Mutating a nanobody against a KTSC domain-containing protein

The target is a KTSC domain-containing protein, or one domain of it: MKRVAVKSTSLRALGYDLDAKALEVEFHNGSQYRYEQVPAEVVQALLEADSLGRYFNQVFKAQQYPYRRID

The binder starts as this nanobody: EVQLLESGGGEVQPGGSLRLSCAASGFTISNDWLSWYRQAPGKQREWVSVIDDKGNTAYAESVKGRFTISRDNAKNTLYLQMSSLRAEDTAVYYCTSYNWDDSRPVPLQSYWGQGTLVTVKP

In silico complex, binder last:
């Protein structure tokens, strides 16, 4: 999955596979997670947030998408 | 100079069709994710559709089956074909571009157009 750098104090990079509805996140500490069943609209909302990292931790994670560590 | 310029908006009767265009200049859209958003008067901006760099698409439930997003990389242009238009589709429509080029270590940046007005008569 292709990942691109983001401006965030906690997240280093994001990747999203639209066909698989899979979101991968990489943290600055090197940990990596894959979230499943993530609708494209949710990813677009994340990208548009004023603080991507705060939105991820406070709003996105509250949705409780299935995930696993992948690093 | 990076620009996105929407066109094709106008007035249409219910049940009618319009095709919106979004021409990119100053960059190529080949690696970009392209989206349409819309904002009705007095409402928050809402996501309409996205097309990724491989041609996969997704739509908001409210437009699914009526709107078709497409891209023409050779013309550097994004399209939205709208059909079976309803009064609730009245809004300013914006195109956006997100560069997903992983060969560069720069943070993701988005670009937005100025919008084109679509009015569906009651």
């Amino acid at each position: 999955m292709k990942r691109v750098a983001v401006k965030s104090t906690s997240l280093r990079a994001l990747g999203y596979d639209l066909d698989a509805k899979a979101l991968e996140v990489e943290f600055h500490n090197g940990s990596q997670y894959r979230y499943e069943q993530v609708p494209a609209e949710v990813v677009q909302a994340l990208l548009e947030a004023d603080s991507l990292g705060r939105y991820f931790n406070q709003v996105f994670k509250a949705q409780q998408y299935p995930y696993r560590r992948i690093d | 100079e990076v620009q996105l310029l929407e066109s094709g908006g106008g007035e249409v009767q219910p049940g009618g069709s319009l095709r919106l265009s979004c021409a990119a200049s100053g960059f190529t859209i080949s690696n970009d994710w392209l989206s349409w958003y819309r904002q009705a008067p007095g409402k928050q901006r809402e996501w309409v559709s996205v097309i990724d760099d491989k041609g996969n698409t997704a739509y908001a439930e409210s437009v699914k089956g009526r709107f078709t997003i497409s891209r023409d990389n050779a013309k550097n242009t994004l399209y939205l074909q709208m059909s079976s238009l309803r009064a609730e589709d009245t809004a300013v429509y914006y195109c956006t571009s997100y560069n997903w080029d992983d060969s560069r270590p720069v943070p993701l940046q988005s670009y937005w157009g100025q919008g084109t007005l679509v009015t569906v008569k009651p």

All structures and outcomes here are computed predictions, untested by experiment. Numbering runs sequentially along each chain, without an antibody scheme, and residues belong to the binder unless marked as the target's.

The starting design rests its framework against a helical stretch of the target, with Trp47 on target Ala40, Glu41 and Gln44, and Trp112 on target Glu48. Trp33 in CDR1 covers target Tyr16 and Leu18, and CDR2 gathers around the same leucine. CDR3 reaches from target Leu47 and Glu48 across to the target's N-terminal segment. Each variant is made from, and compared with, the best design so far, called the baseline.

1. Leu108→Phe changes a CDR3 residue that lies against target Val4 and Leu47 and forms a backbone-to-backbone hydrogen bond with target Ala5. The variant scores far below the baseline. The ring adds contacts with target Val6 and Leu14, but the backbone bond disappears. Its bulk probably pushes the loop out of alignment.

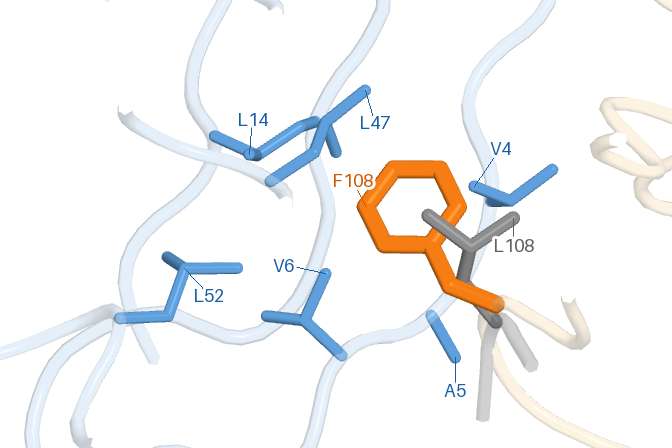
Leu108→Phe, with the old side chain in gray, the new in orange, and target residues including Val4, Ala5 and Leu47 in blue. These views use one predicted model apiece and draw its polar contacts as dashes; the text counts only contacts that most of the models share.

2. Asp53→Glu + Trp100→Tyr alters a CDR2 residue with no lasting target contact and a CDR3 residue resting on target Val4, Leu14 and Gly15. The pair is predicted to weaken binding greatly. The binder can no longer be placed reliably. Tyrosine may cover too little of the tryptophan's patch, though the two effects cannot be separated.

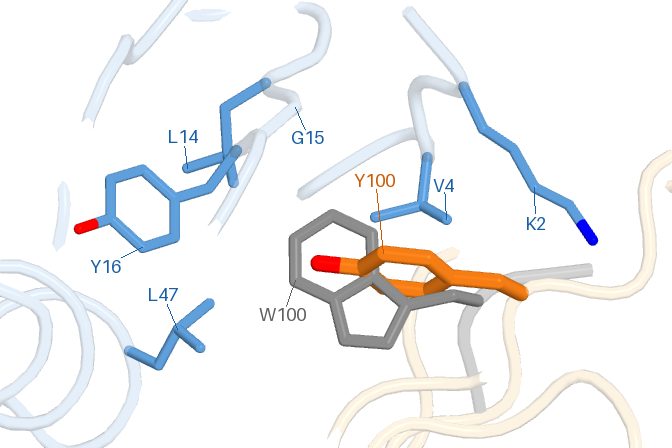
Trp100→Tyr beside target Val4, Leu14 and Gly15.

3. Tyr98→Ile replaces a CDR3 side chain that leans on target Leu47 and hydrogen-bonds to target Glu48. The modelled interaction gets much weaker. Isoleucine holds neither contact, and Trp112 also leaves target Glu48. A short, nonpolar side chain seems poorly suited to reaching and satisfying that carboxylate.

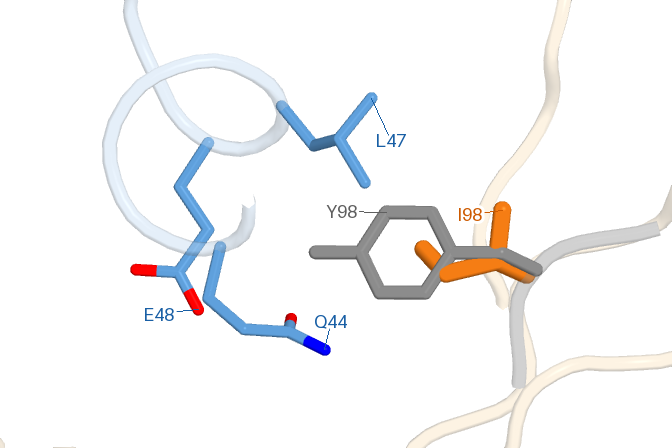
Tyr98→Ile with target Gln44, Leu47 and Glu48.

4. Ser35→Phe swaps out a small CDR1 residue that hydrogen-bonds to target Gln44. This is expected to hurt badly. No dependable arrangement of the complex emerges. Phenylalanine cannot make the serine's bond, and it may be too large to fit against the target helix.

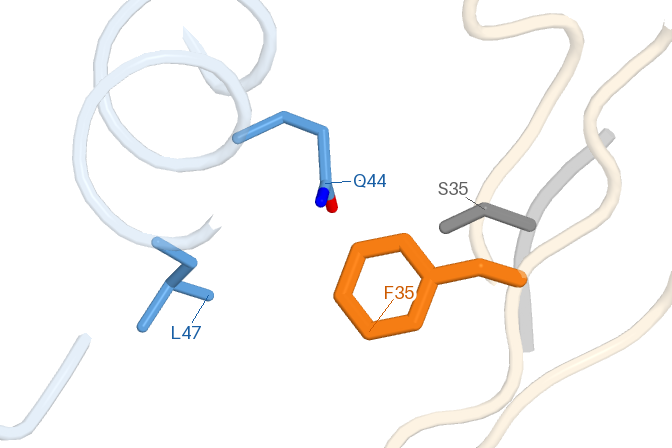
Ser35→Phe near target Gln44 and Leu47.

5. Asn56→Ser + Tyr98→Lys changes a CDR2 contact with target Leu18 and the CDR3 contact with target Leu47 and Glu48. The variant scores above the baseline and replaces it. Ser56 stays on target Leu18 and adds a hydrogen bond to target Asp19, while Lys98 keeps target Leu47 and forms a salt bridge with target Glu48. Lysine plausibly suits this spot by offering a hydrocarbon stem to the leucine and a positive tip to the acid, but either mutation could be responsible.

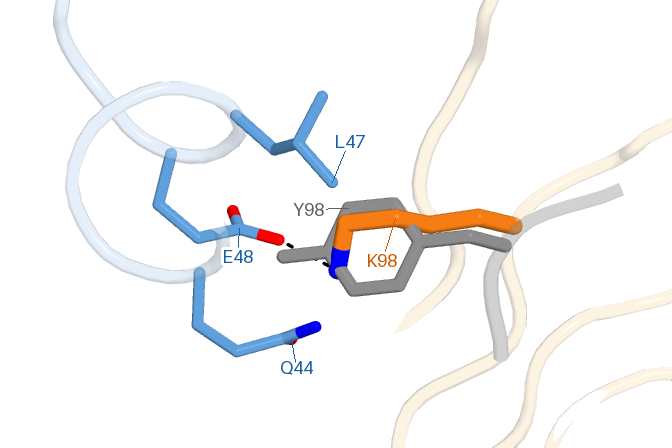
Tyr98→Lys with target Gln44, Leu47 and Glu48.

6. Asp53→Ala + Asp101→Met removes two acids. In the new baseline, Asp53 forms a salt bridge with target Lys2, while Asp101 in CDR3 only grazes target Val4. The pair is predicted to destabilize the complex severely. Ala53 makes no lasting contact, Met101 merely brushes target Lys2 and Tyr16, and Val50 comes off target Leu18 and Gln44. Losing negative charge near the target's lysine is one likely contributor.

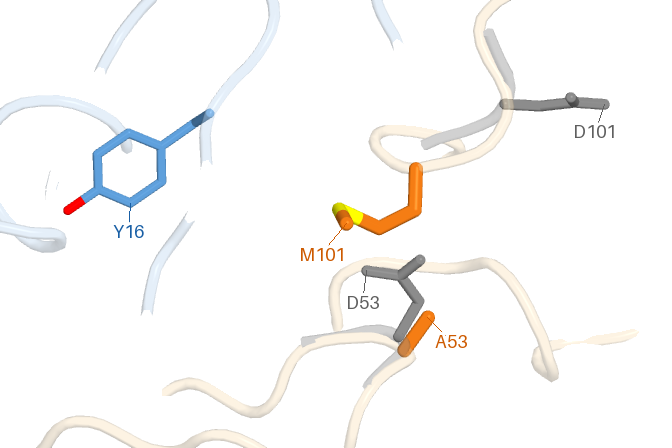
Asp53→Ala + Asp101→Met with target Tyr16, the old binder overlaid on the new pose.

7. Asp102→Tyr puts a ring at a CDR3 position that touches target Lys2. The variant scores well below the baseline. Tyrosine reaches both target Lys2 and Arg3, but Trp100 loses its packing and backbone hydrogen bond with that lysine. The larger, uncharged residue may disturb how the loop meets this basic segment.

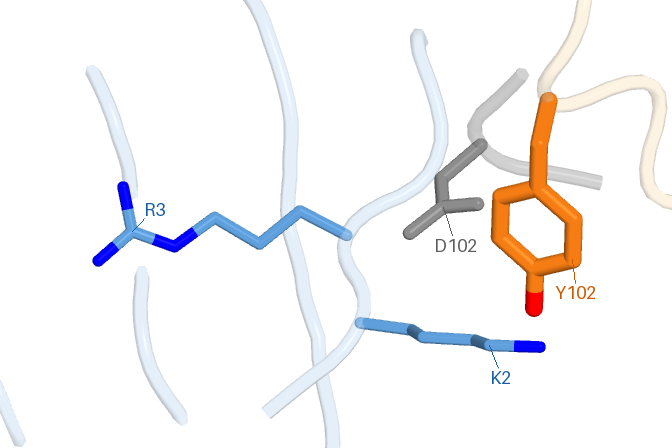
Asp102→Tyr beside target Lys2 and Arg3.

8. Pro105→Ile changes a CDR3 residue that only skims target Ala5. The modelled interaction gets stronger, and the mutation joins the baseline. Ile105 has no consistent target contact, yet Leu108 regains target Val4, and Arg104 forms a salt bridge with target Glu26 while nearing the like-charged target Arg3. The benefit looks indirect: removing proline's backbone constraint may let the loop settle differently, though no single new contact can be credited.

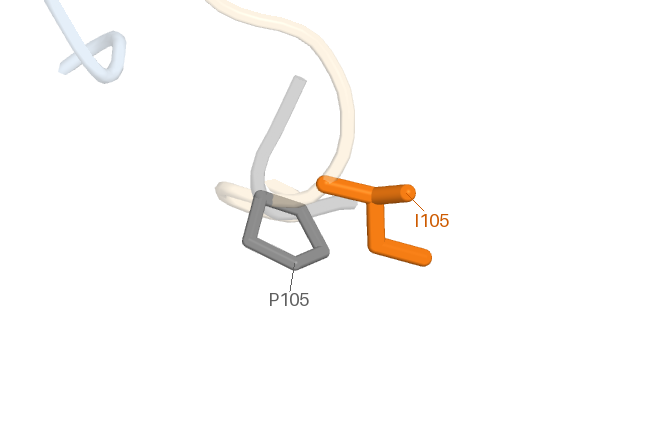
Pro105→Ile, with no target residue near enough to draw.

9. Val50→Leu enlarges a CDR2 side chain that sits against target Leu18 and Gln44. It is predicted to weaken binding. Leucine keeps only the contact with target Leu18, and farther away Arg104 loses its salt bridge and Leu108 leaves target Val6. The extra length may shift the whole binder on the target.

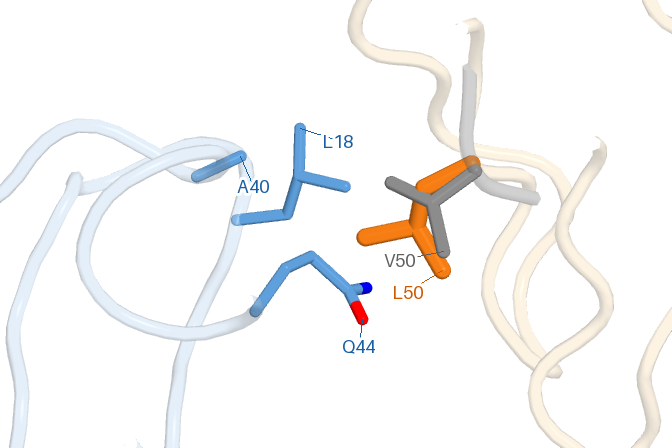
Val50→Leu among target Leu18, Ala40 and Gln44.

10. Lys98→Ile + Arg104→Pro replaces two positive CDR3 residues. The lysine engages target Leu47 and Glu48, while the arginine lies on target Ala5 and Ala13 and pairs with target Glu26. The variant scores far below the baseline. Both salt bridges vanish, and the new side chains hardly reach the target. Isoleucine at 98 was already costly in variant 3, so the proline need not be the cause.

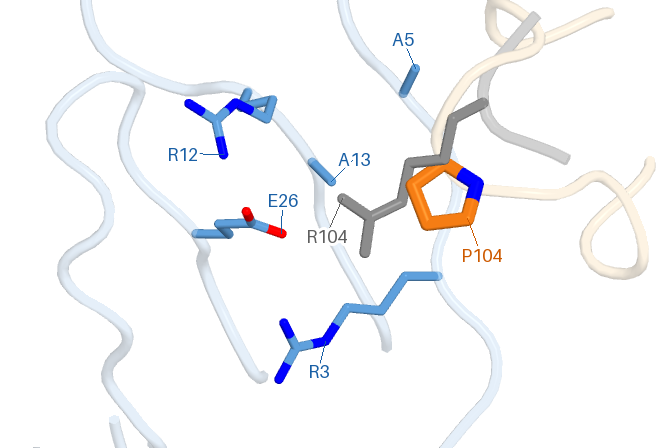
Arg104→Pro with target Arg3, Ala5, Ala13 and Glu26.

11. Ser56→Asn + Lys98→Ile restores the original residue where serine meets target Leu18 and Asp19, and again replaces the lysine facing target Leu47 and Glu48. A large weakening of binding is predicted. Asn56 keeps target Leu18 without the bond to target Asp19, and Ile98 just brushes target Leu47. Every variant with Ile98 has now fared poorly, suggesting that this position needs reach and a polar tip.

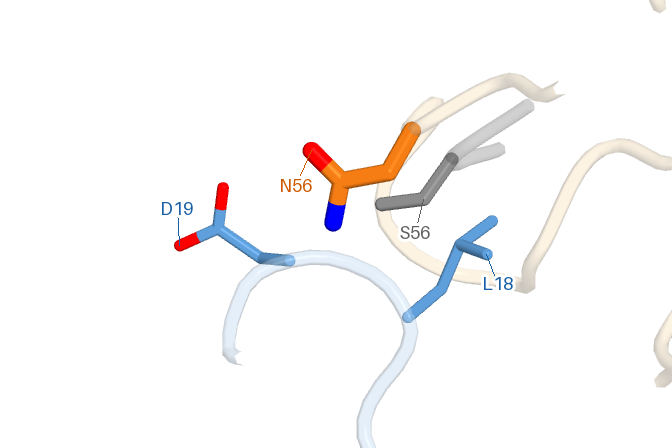
Ser56→Asn next to target Leu18 and Asp19.

12. Leu108→Tyr revisits the residue now nestled among target Val4, Val6 and Leu47, its backbone bonded to target Ala5. The modelled interaction gets weaker. Tyrosine preserves all of this and adds a hydrogen bond to the backbone of target Leu47, but Ser110 loses its bond to target Glu48. The contacts do not fully explain the drop, although a ring may crowd this site, as suspected for phenylalanine.

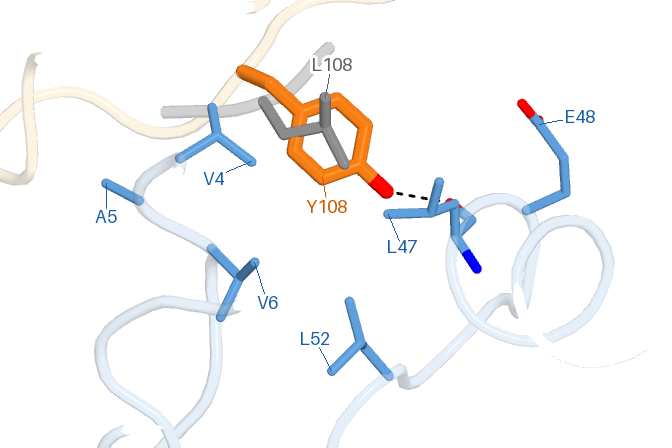
Leu108→Tyr among target Val4, Ala5, Val6 and Leu47.

13. Gln109→Glu + Ser110→Arg changes two CDR3 neighbours, the first without a regular partner and the second hydrogen-bonded to target Glu48. Together they are expected to hurt a great deal, and the binder's position becomes uncertain. Arginine could in principle pair with the target's glutamate, but it may not fit where serine does, or Glu109 may repel that same acid.

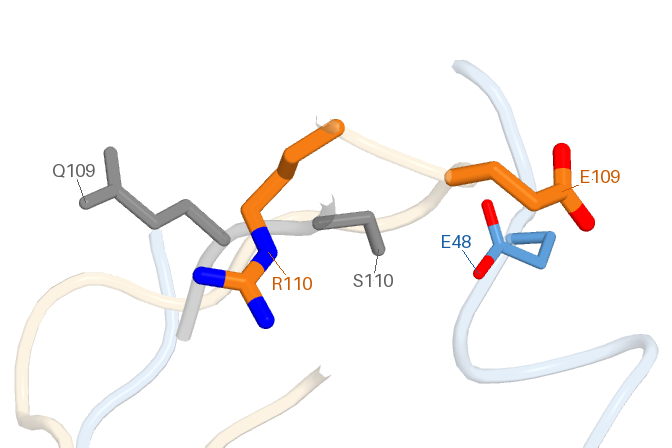
Gln109→Glu + Ser110→Arg near target Glu48, the variant overlaid on the earlier design's pose.

14. Arg104→Ser shortens the side chain that covers target Ala5 and Ala13, pairs with target Glu26 and sits near target Arg3. The variant scores about level with the baseline, which is kept. Serine only grazes target Ala5, and Leu108 loses contact with target Val6 and Leu47. The salt bridge appears dispensable, perhaps because repulsion from target Arg3 offsets it.

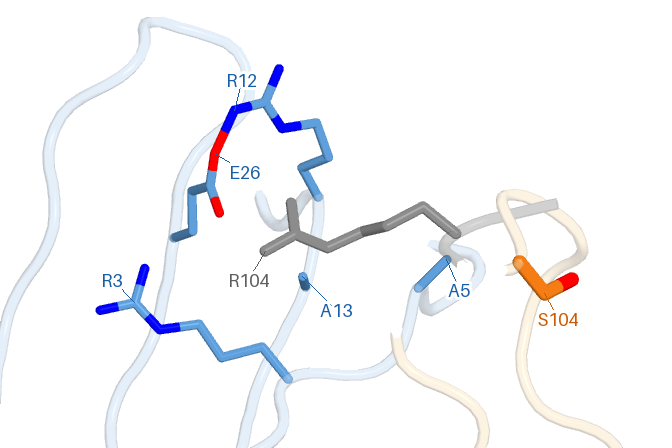
Arg104→Ser with target Arg3, Ala5, Ala13 and Glu26.

15. Trp100→Ser + Asp102→Trp moves the tryptophan along CDR3. In the baseline, Trp100 contacts target Lys2, Val4 and Leu47, and Asp102 touches the same lysine. The change is predicted to destabilize the complex greatly, leaving no trustworthy placement. Serine probably leaves a hydrophobic patch uncovered, and bulk at 102 may add to the cost, as in variant 7.

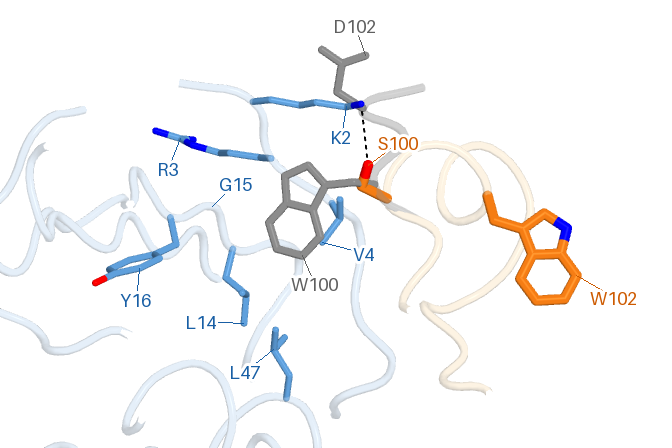
Trp100→Ser + Asp102→Trp with target Lys2, Arg3, Val4 and Leu47.

16. Asn99→Ser + Asp102→Glu makes conservative changes to CDR3 residues that respectively skim target Val4 and rest on target Lys2. The modelled interaction gets far weaker. Glu102 gains a salt bridge with target Lys2, but Ser99 has no lasting contact, Leu108 leaves target Val6, and Ser110 loses target Glu48. Either original residue may help shape the loop, and the added charge pair does not compensate.

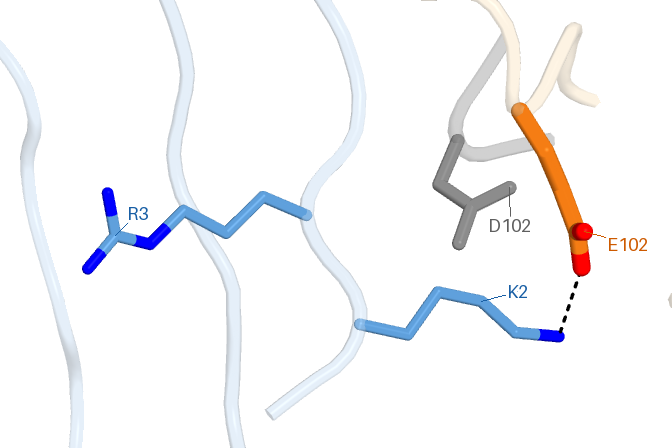
Asp102→Glu beside target Lys2 and Arg3.

17. Val50→Asp + Ser110→Asp introduces acids where valine touches target Leu18 and Gln44 and serine bonds to target Glu48. The variant scores far below the baseline, with no clear binding position. Both mutations are plausible causes: one would bury a charge against a leucine, and the other would bring two negative groups together.

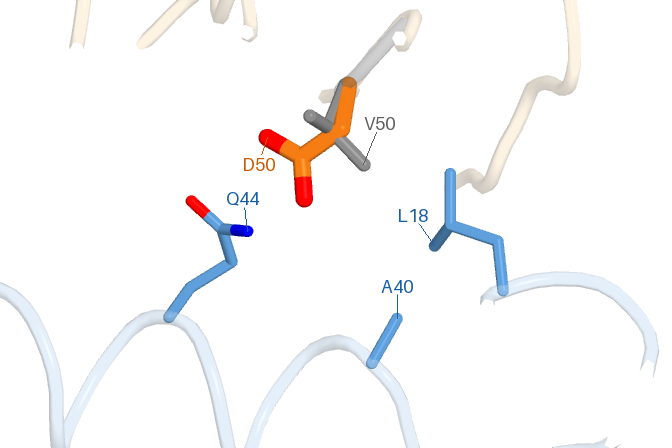
Val50→Asp with target Leu18, Ala40 and Gln44, the variant overlaid on the earlier design's pose.

18. Arg104→Ile + Leu108→Thr replaces the partner of target Glu26 and the leucine lying among target Val4, Val6 and Leu47. This is expected to hurt severely, and the predicted arrangement is too uncertain to read contacts from. Since position 104 tolerated serine, the likelier cause is the small, polar threonine in a hydrophobic site, though neither mutation is tested alone.

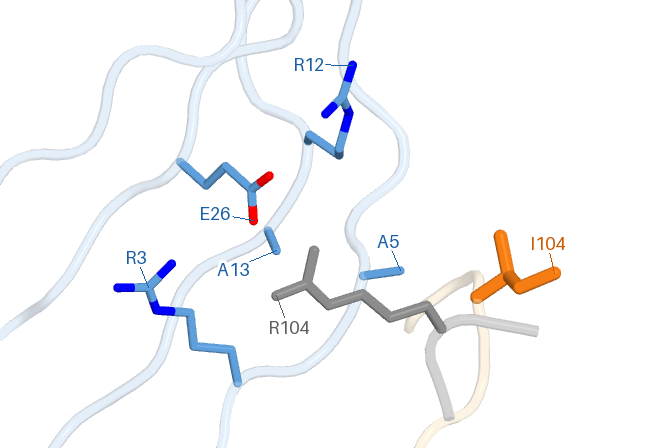
Arg104→Ile with target Arg3, Ala5, Ala13 and Glu26.

The best design overall is variant 8, which carries Asn56→Ser + Tyr98→Lys + Pro105→Ile. It scores above the starting design, and its interface is predicted with confidence.

Its sequence is: EVQLLESGGGEVQPGGSLRLSCAASGFTISNDWLSWYRQAPGKQREWVSVIDDKGSTAYAESVKGRFTISRDNAKNTLYLQMSSLRAEDTAVYYCTSKNWDDSRIVPLQSYWGQGTLVTVKP

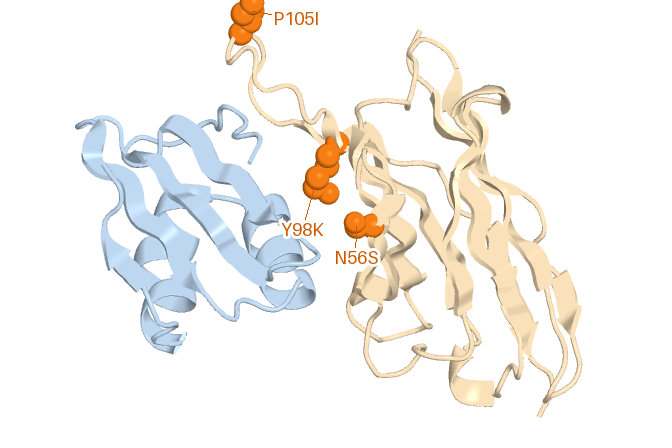
The final complex, with the target in pale blue, the binder in pale orange, and Ser56, Lys98 and Ile105 as orange spheres.

Against this target, the predictions favor a closely fitted hydrophobic centre. Trp100 and Leu108 cover target Val4 and Leu47, with the backbone of Leu108 bonded to target Ala5, while Val50 meets target Leu18 and Trp47 lies on the target helix. Size matters, since leucine is preferred to the rings tried at 108, and valine to leucine at 50.

Around that centre, they favor matched polar partners: a long side chain with a polar or positive tip at 98 for target Glu48, and small hydrogen-bonding residues at 35, 56 and 110 for target Gln44, Asp19 and Glu48 respectively. Aspartates at 53 and 102 suit target Lys2. The evidence for 53, 56, 100 and 110, and for lysine at 98, comes only from paired mutations. Isoleucine is favored over proline at 105, apparently through loop shape, while serine does about as well as arginine at 104.

The predictions argue against bulky rings at 35, 102 and 108, against isoleucine at 98 and, less certainly, against shrinking Trp100 or placing charges at 50 and 110. An extra contact is not expected to help if it comes at the cost of the surrounding fit.